# Designing a minibinder for monoterpene epsilon-lactone hydrolase

The target, bacterial monoterpene epsilon-lactone hydrolase: MSLRAAGLPLPGCLWLSSPWTDLALTGPSLETKAAADPLIGRAYLAELAGLYCAGADPRDPRVSPLYADLAGLPPMLIQVGSAETLLDDAVRLAGVAGAADICVRLQIWPHMIHAWHLFYPEVEDGRRSLASAGRFIRARCA

The starting binder: DPPYIRLYLERNEKKGSITIHIYYSKDKSKPPFKISLKFPDSSNLSLAEKIYRSIEREVKKNPKNPEKVIEFILSIFFI

Computed backbone of the complex, before any changes:
């Protein structure tokens, strides 16, 4: 997205881990997963959005990819944990990408939390999700 | 006093929840910085314990540099 806007060549694929795609904070999982998510909540995201937008419209496609024209993007893998408040940011982005005829894979990992890949030494699904991303990258970016 | 990081695993047996408390003090004249990760139900308790061990391992790897552990922890908030 931002690479294309800058005139740079697009990468062969995109790997998105727990993407925050809607700084307007309209995703239903912000409420439905609030109790389950140990890390990321509406108040934290609202504070960050205020800092990042600095008065700009949070629905501006340059800050919120959910509202951007995704046509022409390379194949993407979206991974998100089912315990994340960002669940619906990822799900909605996959829908927007699919509507733009992009090759998109959405993987929802049960019970995983934001940044679960970082815990790969102790968390098996951290290792499994990294392996899945590695296979995707090798298949699409080679 | 040198900076420190302290981990505490809180179990609430009534609710079946686990909270991981992370305290970081750069300067003892100020309250320590605190992050709490709350895992509110039994479906995530094994995950909570594994995450605790992962953070504990990072603390042990960086005994003289707690700032590196804080950088690791803050990266889990990276969006």
């Amino acid at each position: 997205m931002s690479l294309r806007a800058a005139g740079l060549p697009l990468p062969g694929c995109l790997w998105l881990s727990s993407p925050w795609t809607d700084l307007a904070l309209t995703g239903p999982s912000l409420e439905t997963k609030a109790a389950a998510d140990p890390l990321i909540g509406r108040a934290y995201l609202a504070e960050l959005a205020g800092l990042y937008c600095a008065g700009a419209d949070p629905r501006d496609p340059r800050v919120s990819p959910l509202y951007a024209d995704l046509a022409g993007l390379p194949p993407m893998l979206i991974q998100v944990g089912s315990a994340e408040t960002l669940l619906d940011d990822a799900v909605r982005l996959a829908g927007v990408a699919g509507a733009a005829d992009i090759c998109v894979r959405l993987q929802i990992w049960p019970h995983m939390i934001h940044a679960w890949h970082l815990f790969y030494p102790e968390v098996e699904d951290g290792r499994r999700s990294l392996a899945s991303a590695g296979r995707f990258i090798r298949a699409r970016c080679a | 006093d040198p900076p420190y990081i302290r981990l505490y695993l809180e179990r609430n047996e009534k609710k079946g929840s686990i909270t991981i408390h992370i305290y970081y003090s750069k300067d003892k004249s100020k309250p320590p910085f605190k992050i709490s990760l709350k895992f509110p139900d039994s479906s995530n308790l094994s995950l909570a314990e594994k995450i605790y061990r992962s953070i504990e391992r990072e603390v042990k790897k960086n005994p003289k540099n707690p700032e590196k552990v804080i950088e690791f922890i803050l990266s889990i908030f990276f969006i």

Every structure and effect on binding described here came from computation, not experiment.

## The binder's hydrophobic face

Round 1 changed the binder's leucine 47 to alanine, phenylalanine 77 to tyrosine and phenylalanine 78 to methionine. Leu47 had rested on the target's Met112 and Val123, Phe77 on Leu39 and Tyr44, and Phe78's backbone had hydrogen-bonded to His114. The complex was predicted to form less readily. No reliable pose emerged; alanine may have left a gap, though any of the three could be responsible.

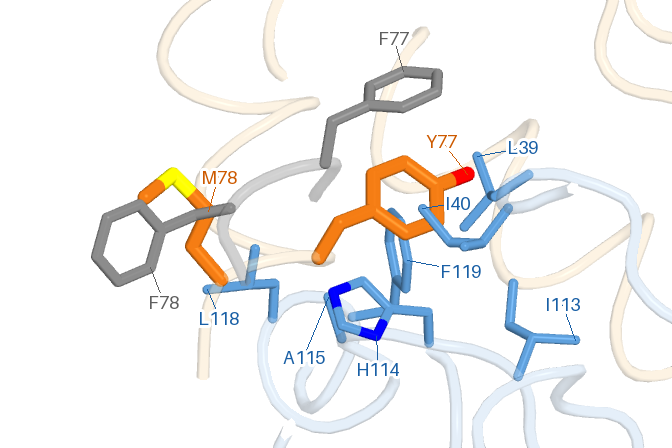
Phenylalanine 77 to tyrosine and phenylalanine 78 to methionine, overlaid on the earlier pose, with old side chains gray, new ones orange and target residues, including Leu39 and His114, blue. Here and below, any dashes link polar atoms that lie close in one sampled model; some don't hold up in repeat predictions, and the text doesn't count them.

Round 2 tried lysine 38 to proline and isoleucine 51 to tyrosine. Lys38 had grazed the target's Pro38, while Ile51 lay against Ile113 and Phe119. Honestly, the modeled mutant looked like a step backward. Its placement was uncertain: proline could have distorted the strand, or tyrosine crowded the interface.

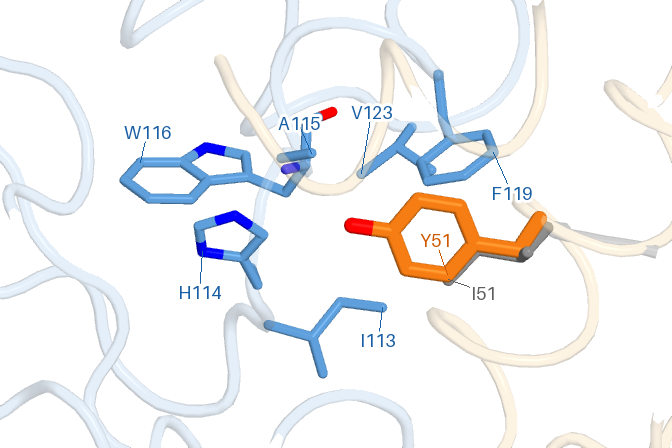
Isoleucine 51 to tyrosine, overlaid on the earlier pose near the target's Ile113 and Phe119.

Round 3 combined lysine 38 to aspartate, phenylalanine 39 to arginine and phenylalanine 77 to tyrosine. Phe39 had covered the target's Pro38 and Ile113; the other two sat as before. Predicted affinity trailed that of the running best, still the starting design. The pose was unresolved, perhaps because arginine brought charge to a greasy surface.

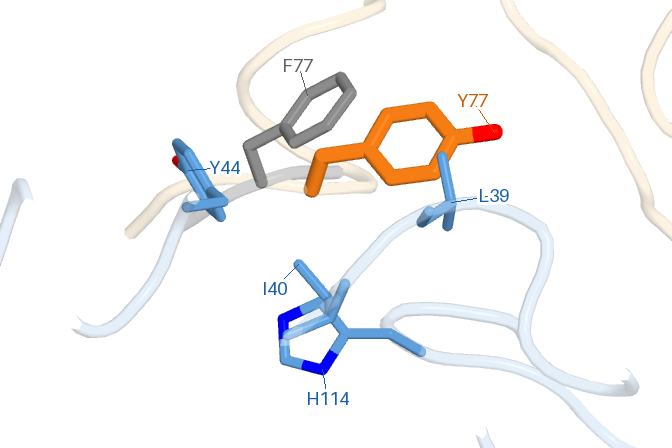
Phenylalanine 77 to tyrosine, overlaid on the earlier pose near the target's Leu39 and Tyr44.

## The third strand and its neighbors

Round 4 made one mutation, leucine 37 to phenylalanine, where leucine had touched only the target's Leu39. Incorporating it was predicted to boost affinity, and it was kept. The ring also reached the target's Pro38, Ile113 and Phe119, probably filling hydrophobic space that leucine left open. Next door, the binder's Lys38 gained a backbone-to-backbone hydrogen bond with the target's Pro38.

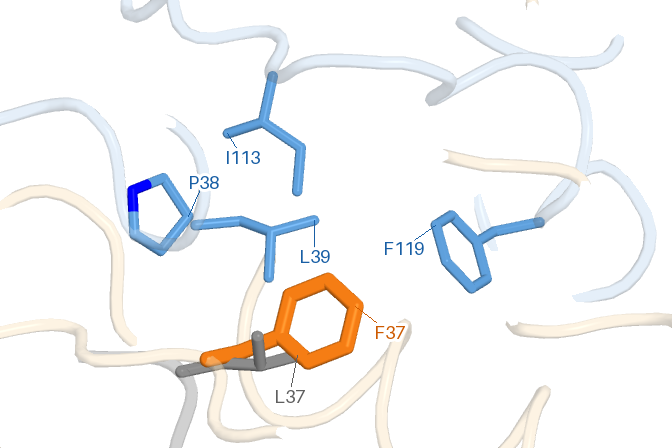
Leucine 37 to phenylalanine, with the target's Pro38, Leu39, Ile113 and Phe119.

Round 5 paired lysine 38 to serine, at that new bond, with phenylalanine 78 to leucine, whose backbone had by then bonded to the target's Arg4. When these were modeled, the complex was destabilized. Leu78 bonded to the target's His114 instead, Ser38 only brushed Pro38, and the binder's Phe37 lost its recent gains. A loosened strand may explain it.

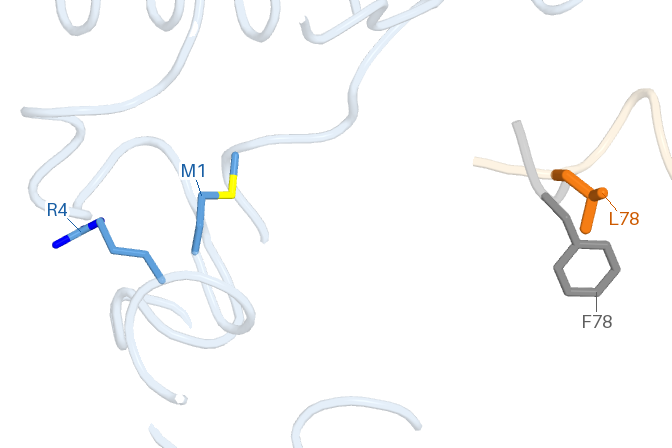
Phenylalanine 78 to leucine, with the target's Met1 and Arg4.

Round 6 changed only lysine 38 to asparagine, again at the backbone bond to the target's Pro38. The complex was expected to form far less readily. No dependable pose was found, and since asparagine can make the same backbone bond, the contacts offered no explanation.

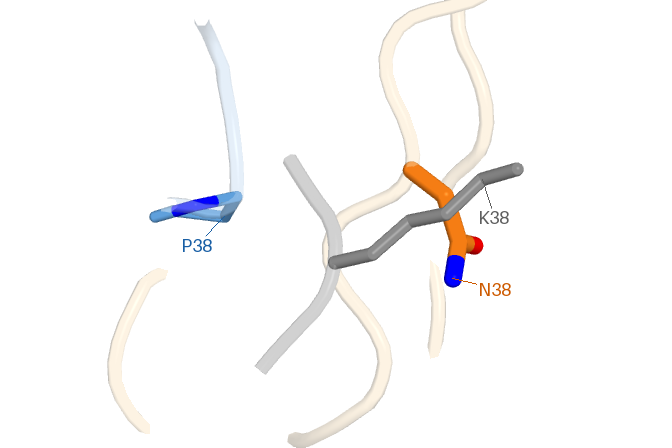
Lysine 38 to asparagine, with the target's Pro38.

Round 7 took phenylalanine 39 to tyrosine and phenylalanine 72 to tyrosine. The first ring had leaned on the target's Pro38, the second on Leu118 and Phe119. In the model, this looked like a large step backward. The binder had no convincing placement; one of the added hydroxyls may have been buried without a partner.

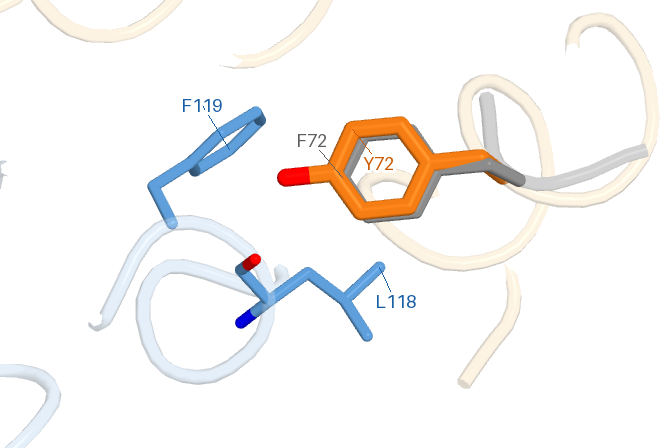
Phenylalanine 72 to tyrosine, overlaid on the earlier pose near the target's Leu118 and Phe119.

Round 8 changed serine 36 to aspartate, at a strand position that skimmed the target's Pro38 and Leu39. Computed affinity roughly equaled that of the running best, so serine stayed. Aspartate made equally little contact, suggesting that this peripheral spot tolerated a charge without using it.

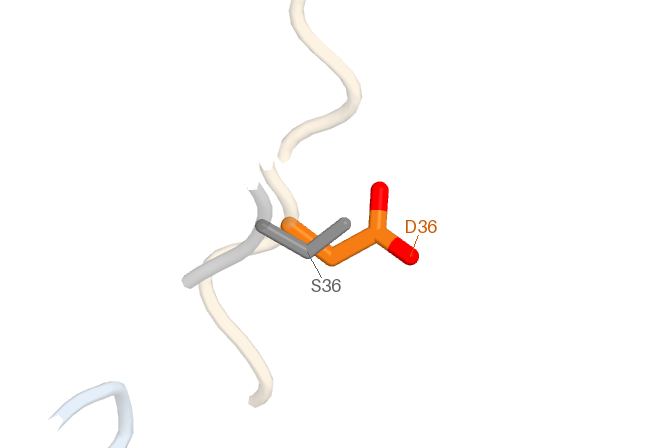
Serine 36 to aspartate, with no target residue close enough to draw.

## The loop and the tail

Round 9 brought aspartate 41 to glutamine and phenylalanine 78 to glutamine. Asp41 had no lasting target contact; Phe78's backbone had bonded to the target's Arg4. Incorporating the pair was predicted to boost affinity, and both were carried forward. Gln41 stayed free, Gln78's backbone bonded to the target's His114, and the binder's Ile79 settled against Trp20, Ile40 and Tyr44. A better-seated tail may have helped.

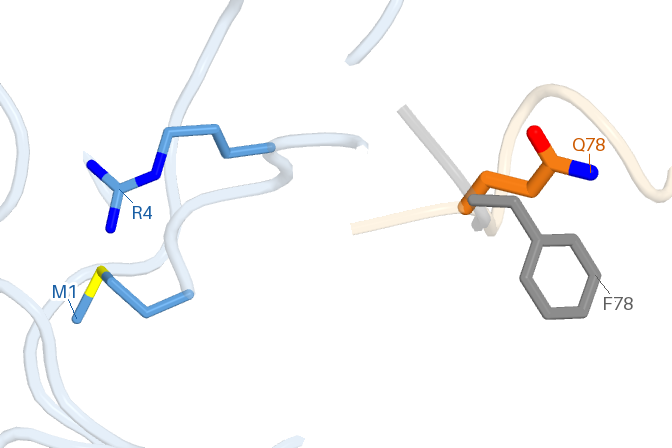
Phenylalanine 78 to glutamine, with the target's Met1 and Arg4.

Round 10 tried proline 40 to threonine, against the target's Ala35, and isoleucine 79 to valine, against Trp20, Ile40 and Tyr44. When these were modeled, the complex was stabilized, giving a new running best. Thr40 hydrogen-bonded to the backbone of the target's Ala35, and Val79 traded Tyr44 for Leu45, Leu86 and His114. The new bond or a snugger fit for the smaller valine could each have contributed.

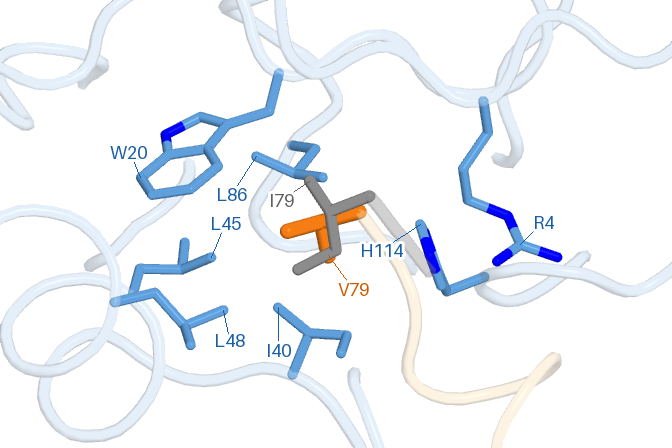
Isoleucine 79 to valine, with the target's Trp20, Ile40, Leu45, Leu86 and His114.

## The two helices and nearby positions

Round 11 changed asparagine 44 to serine, isoleucine 51 to alanine and arginine 53 to histidine, all in the first helix. Asn44 had grazed the target's His111, Ile51 had met Ile113 and Phe119, and Arg53 had formed a salt bridge with Glu122. The complex was predicted to form far less readily. No clear pose remained, plausibly because hydrophobic bulk and a charge pair disappeared together.

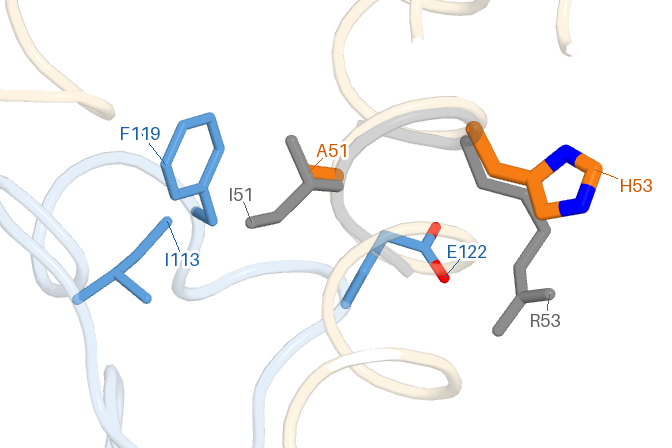
Isoleucine 51 to alanine and arginine 53 to histidine, overlaid on the earlier pose near the target's Ile113, Phe119 and Glu122.

Round 12 combined phenylalanine 39 to valine, phenylalanine 77 to methionine and valine 79 to lysine. Phe39 had touched the target's Pro38, Phe77 had touched Leu39 and bonded through its backbone to Tyr44, and Val79 had nestled beside Trp20. Honestly, the prediction looked like a major setback. The pose was uncertain, and lysine's charge in a largely hydrophobic pocket was one suspect.

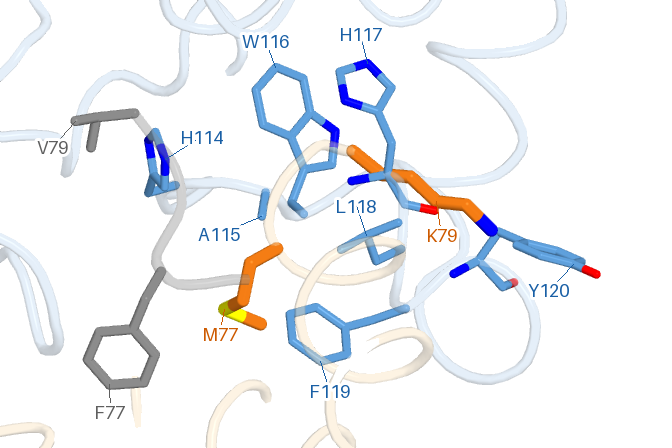
Valine 79 to lysine and phenylalanine 77 to methionine, overlaid on the earlier pose near the target's His114, Leu118 and Phe119.

Round 13 tried lysine 38 to asparagine, isoleucine 76 to methionine and phenylalanine 77 to isoleucine. Ile76 had contacted the target's Ala115, Leu118 and Phe119; the other two sat as before. Predicted affinity exceeded that of the running best, and all three were kept. Met76 spanned the target's Leu39 and Phe119, Ile77 met Ile40 and Tyr44 while keeping the backbone bond, and Asn38 made only glancing contact. Given round 6, the repacked helix may have offset or accommodated the asparagine.

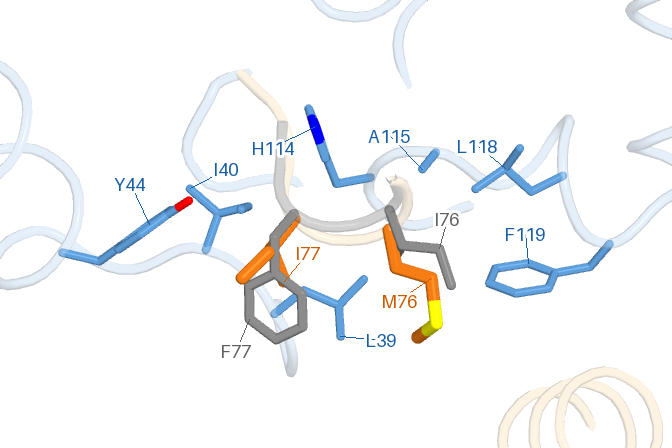
Isoleucine 76 to methionine and phenylalanine 77 to isoleucine, with the target's Leu39, Ile40, Tyr44 and Phe119.

Round 14 made phenylalanine 72 to leucine, isoleucine 77 to phenylalanine and valine 79 to asparagine. These had touched, respectively, the target's Leu118 and Phe119, Ile40 and Tyr44, and Trp20, Ile40 and Leu45. Incorporating them was expected to reduce affinity sharply. The binder could not be placed reliably; a polar residue in the tail's pocket was again a possible cause.

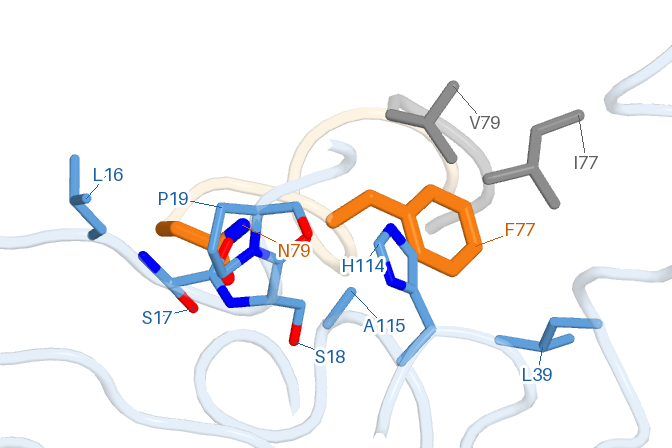
Isoleucine 77 to phenylalanine and valine 79 to asparagine, overlaid on the earlier pose near the target's Leu39, His114 and Ala115.

Round 15 paired phenylalanine 37 to serine, then touching the target's Leu39, with phenylalanine 72 to leucine, over Leu118 and Phe119. When these were modeled, the complex was strongly destabilized. It had no settled pose, probably because losing both rings removed too much hydrophobic surface.

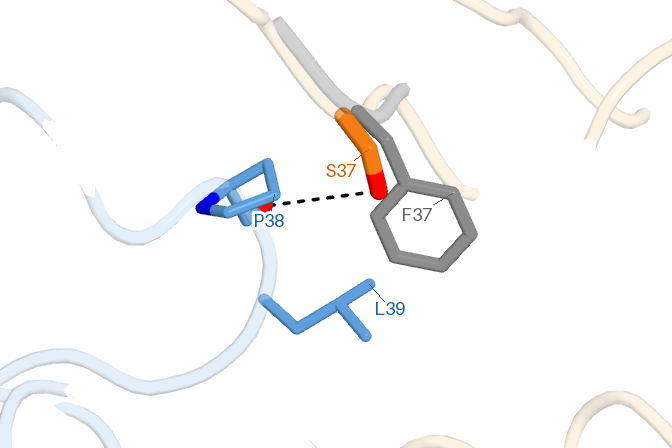
Phenylalanine 37 to serine, with the target's Pro38 and Leu39.

Round 16 changed glutamate 10 to lysine, away from the interface, and phenylalanine 72 to tyrosine, over the target's Leu118 and Phe119. The complex was predicted to form more readily, and both were kept. Lys10 made no steady contact, Tyr72 held only the target's Leu118, and the binder's Phe37 regained Pro38, Ile113 and Phe119, which may explain the gain. So round 7's trouble probably lay with Tyr39 or the different background.

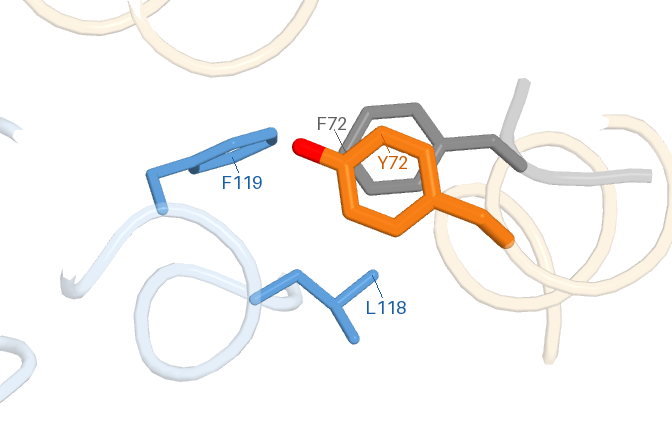
Phenylalanine 72 to tyrosine, with the target's Leu118 and Phe119.

Round 17 tried asparagine 38 to isoleucine and arginine 57 to alanine. Asn38 by then had the backbone bond to the target's Pro38, while Arg57 touched Pro121 and formed a salt bridge with Glu122. The modeled mutant looked like a big step backward. No trustworthy pose emerged; either the lost charge pair or a disturbed strand could account for it.

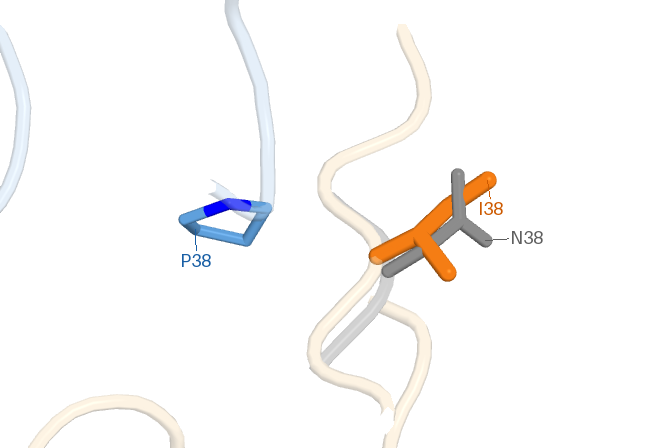
Asparagine 38 to isoleucine, overlaid on the earlier pose near the target's Pro38.

Round 18 changed only isoleucine 77 to phenylalanine. Ile77 had touched the target's Leu39 and bonded through its backbone to Tyr44. Computed affinity trailed that of the running best. The ring kept both contacts and added packing on the target's Tyr44, but the binder's Phe37 lost Pro38, Ile113 and Phe119. Extra bulk here may have nudged the strand away.

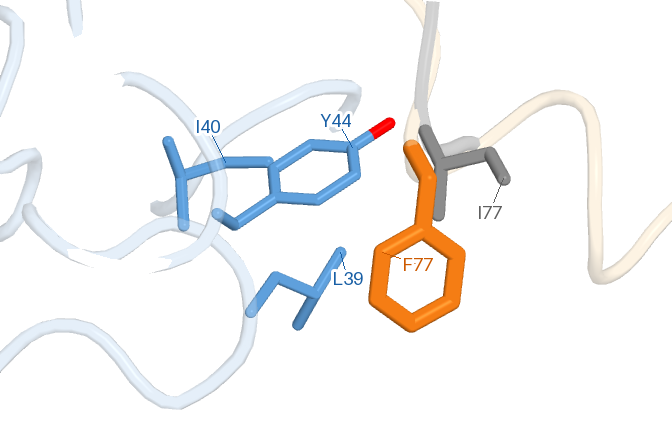
Isoleucine 77 to phenylalanine, with the target's Leu39, Ile40 and Tyr44.

Round 19 combined tyrosine 4 to isoleucine, which had no stable target contact, with asparagine 44 to glutamine, which had hydrogen-bonded to the backbone of the target's Ala36. Incorporating them was predicted to boost affinity, and both were kept. Ile4 stayed clear, Gln44 preserved the bond, and the binder's Arg57 added packing against the target's Glu122. These small shifts did not clearly explain the gain.

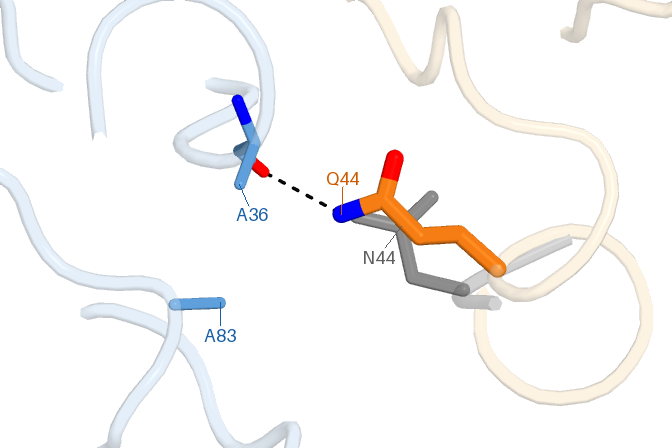
Asparagine 44 to glutamine, with the target's Ala36 and Ala83.

## What the target wants

Round 19 gave the best design overall, with a confidently modeled interface and predicted binding far better than the start's: DPPIIRLYLKRNEKKGSITIHIYYSKDKSKPPFKISFNFTQSSQLSLAEKIYRSIEREVKKNPKNPEKVIEYILSMIQV

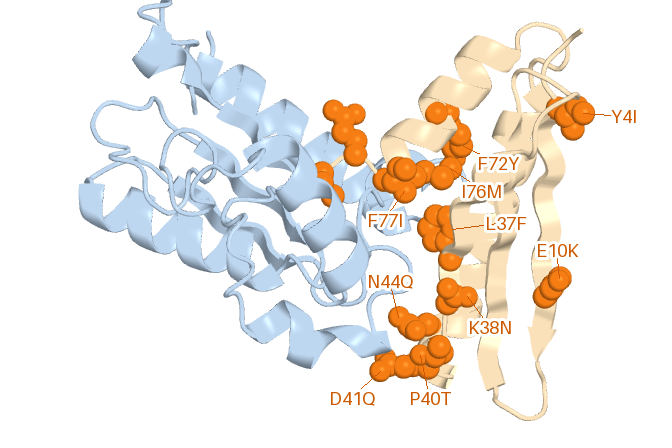
The final complex, with the target pale blue, the binder pale orange and side chains that differ from the start as orange spheres.

The predictions favored hydrophobic cover for the target's Pro38, Leu39, Met112, Ile113, Leu118 and Phe119. On the binder, that meant phenylalanines at 37 and 39, an aromatic ring at 72, and Leu47, Ile51 and Met76. Isoleucine beat phenylalanine at 77, and a compact hydrophobic residue at 79 suited the target's Trp20 pocket.

Around that core, the favored design paired Arg53 and Arg57 with the target's Glu122, and offered polar side chains at 40 and 44 to the backbone of the target's Ala35 and Ala36. Binder positions 38, 77 and 78 hydrogen-bonded through their own backbones, though the side chain at 38 still mattered in a context-dependent way.

The predictions argued against shrinking the hydrophobic core, putting charge or polarity at binder positions 39 or 79, and removing either arginine. Those warnings came from combined mutations, so they were less certain than the single-mutation preferences for Phe37 and Ile77.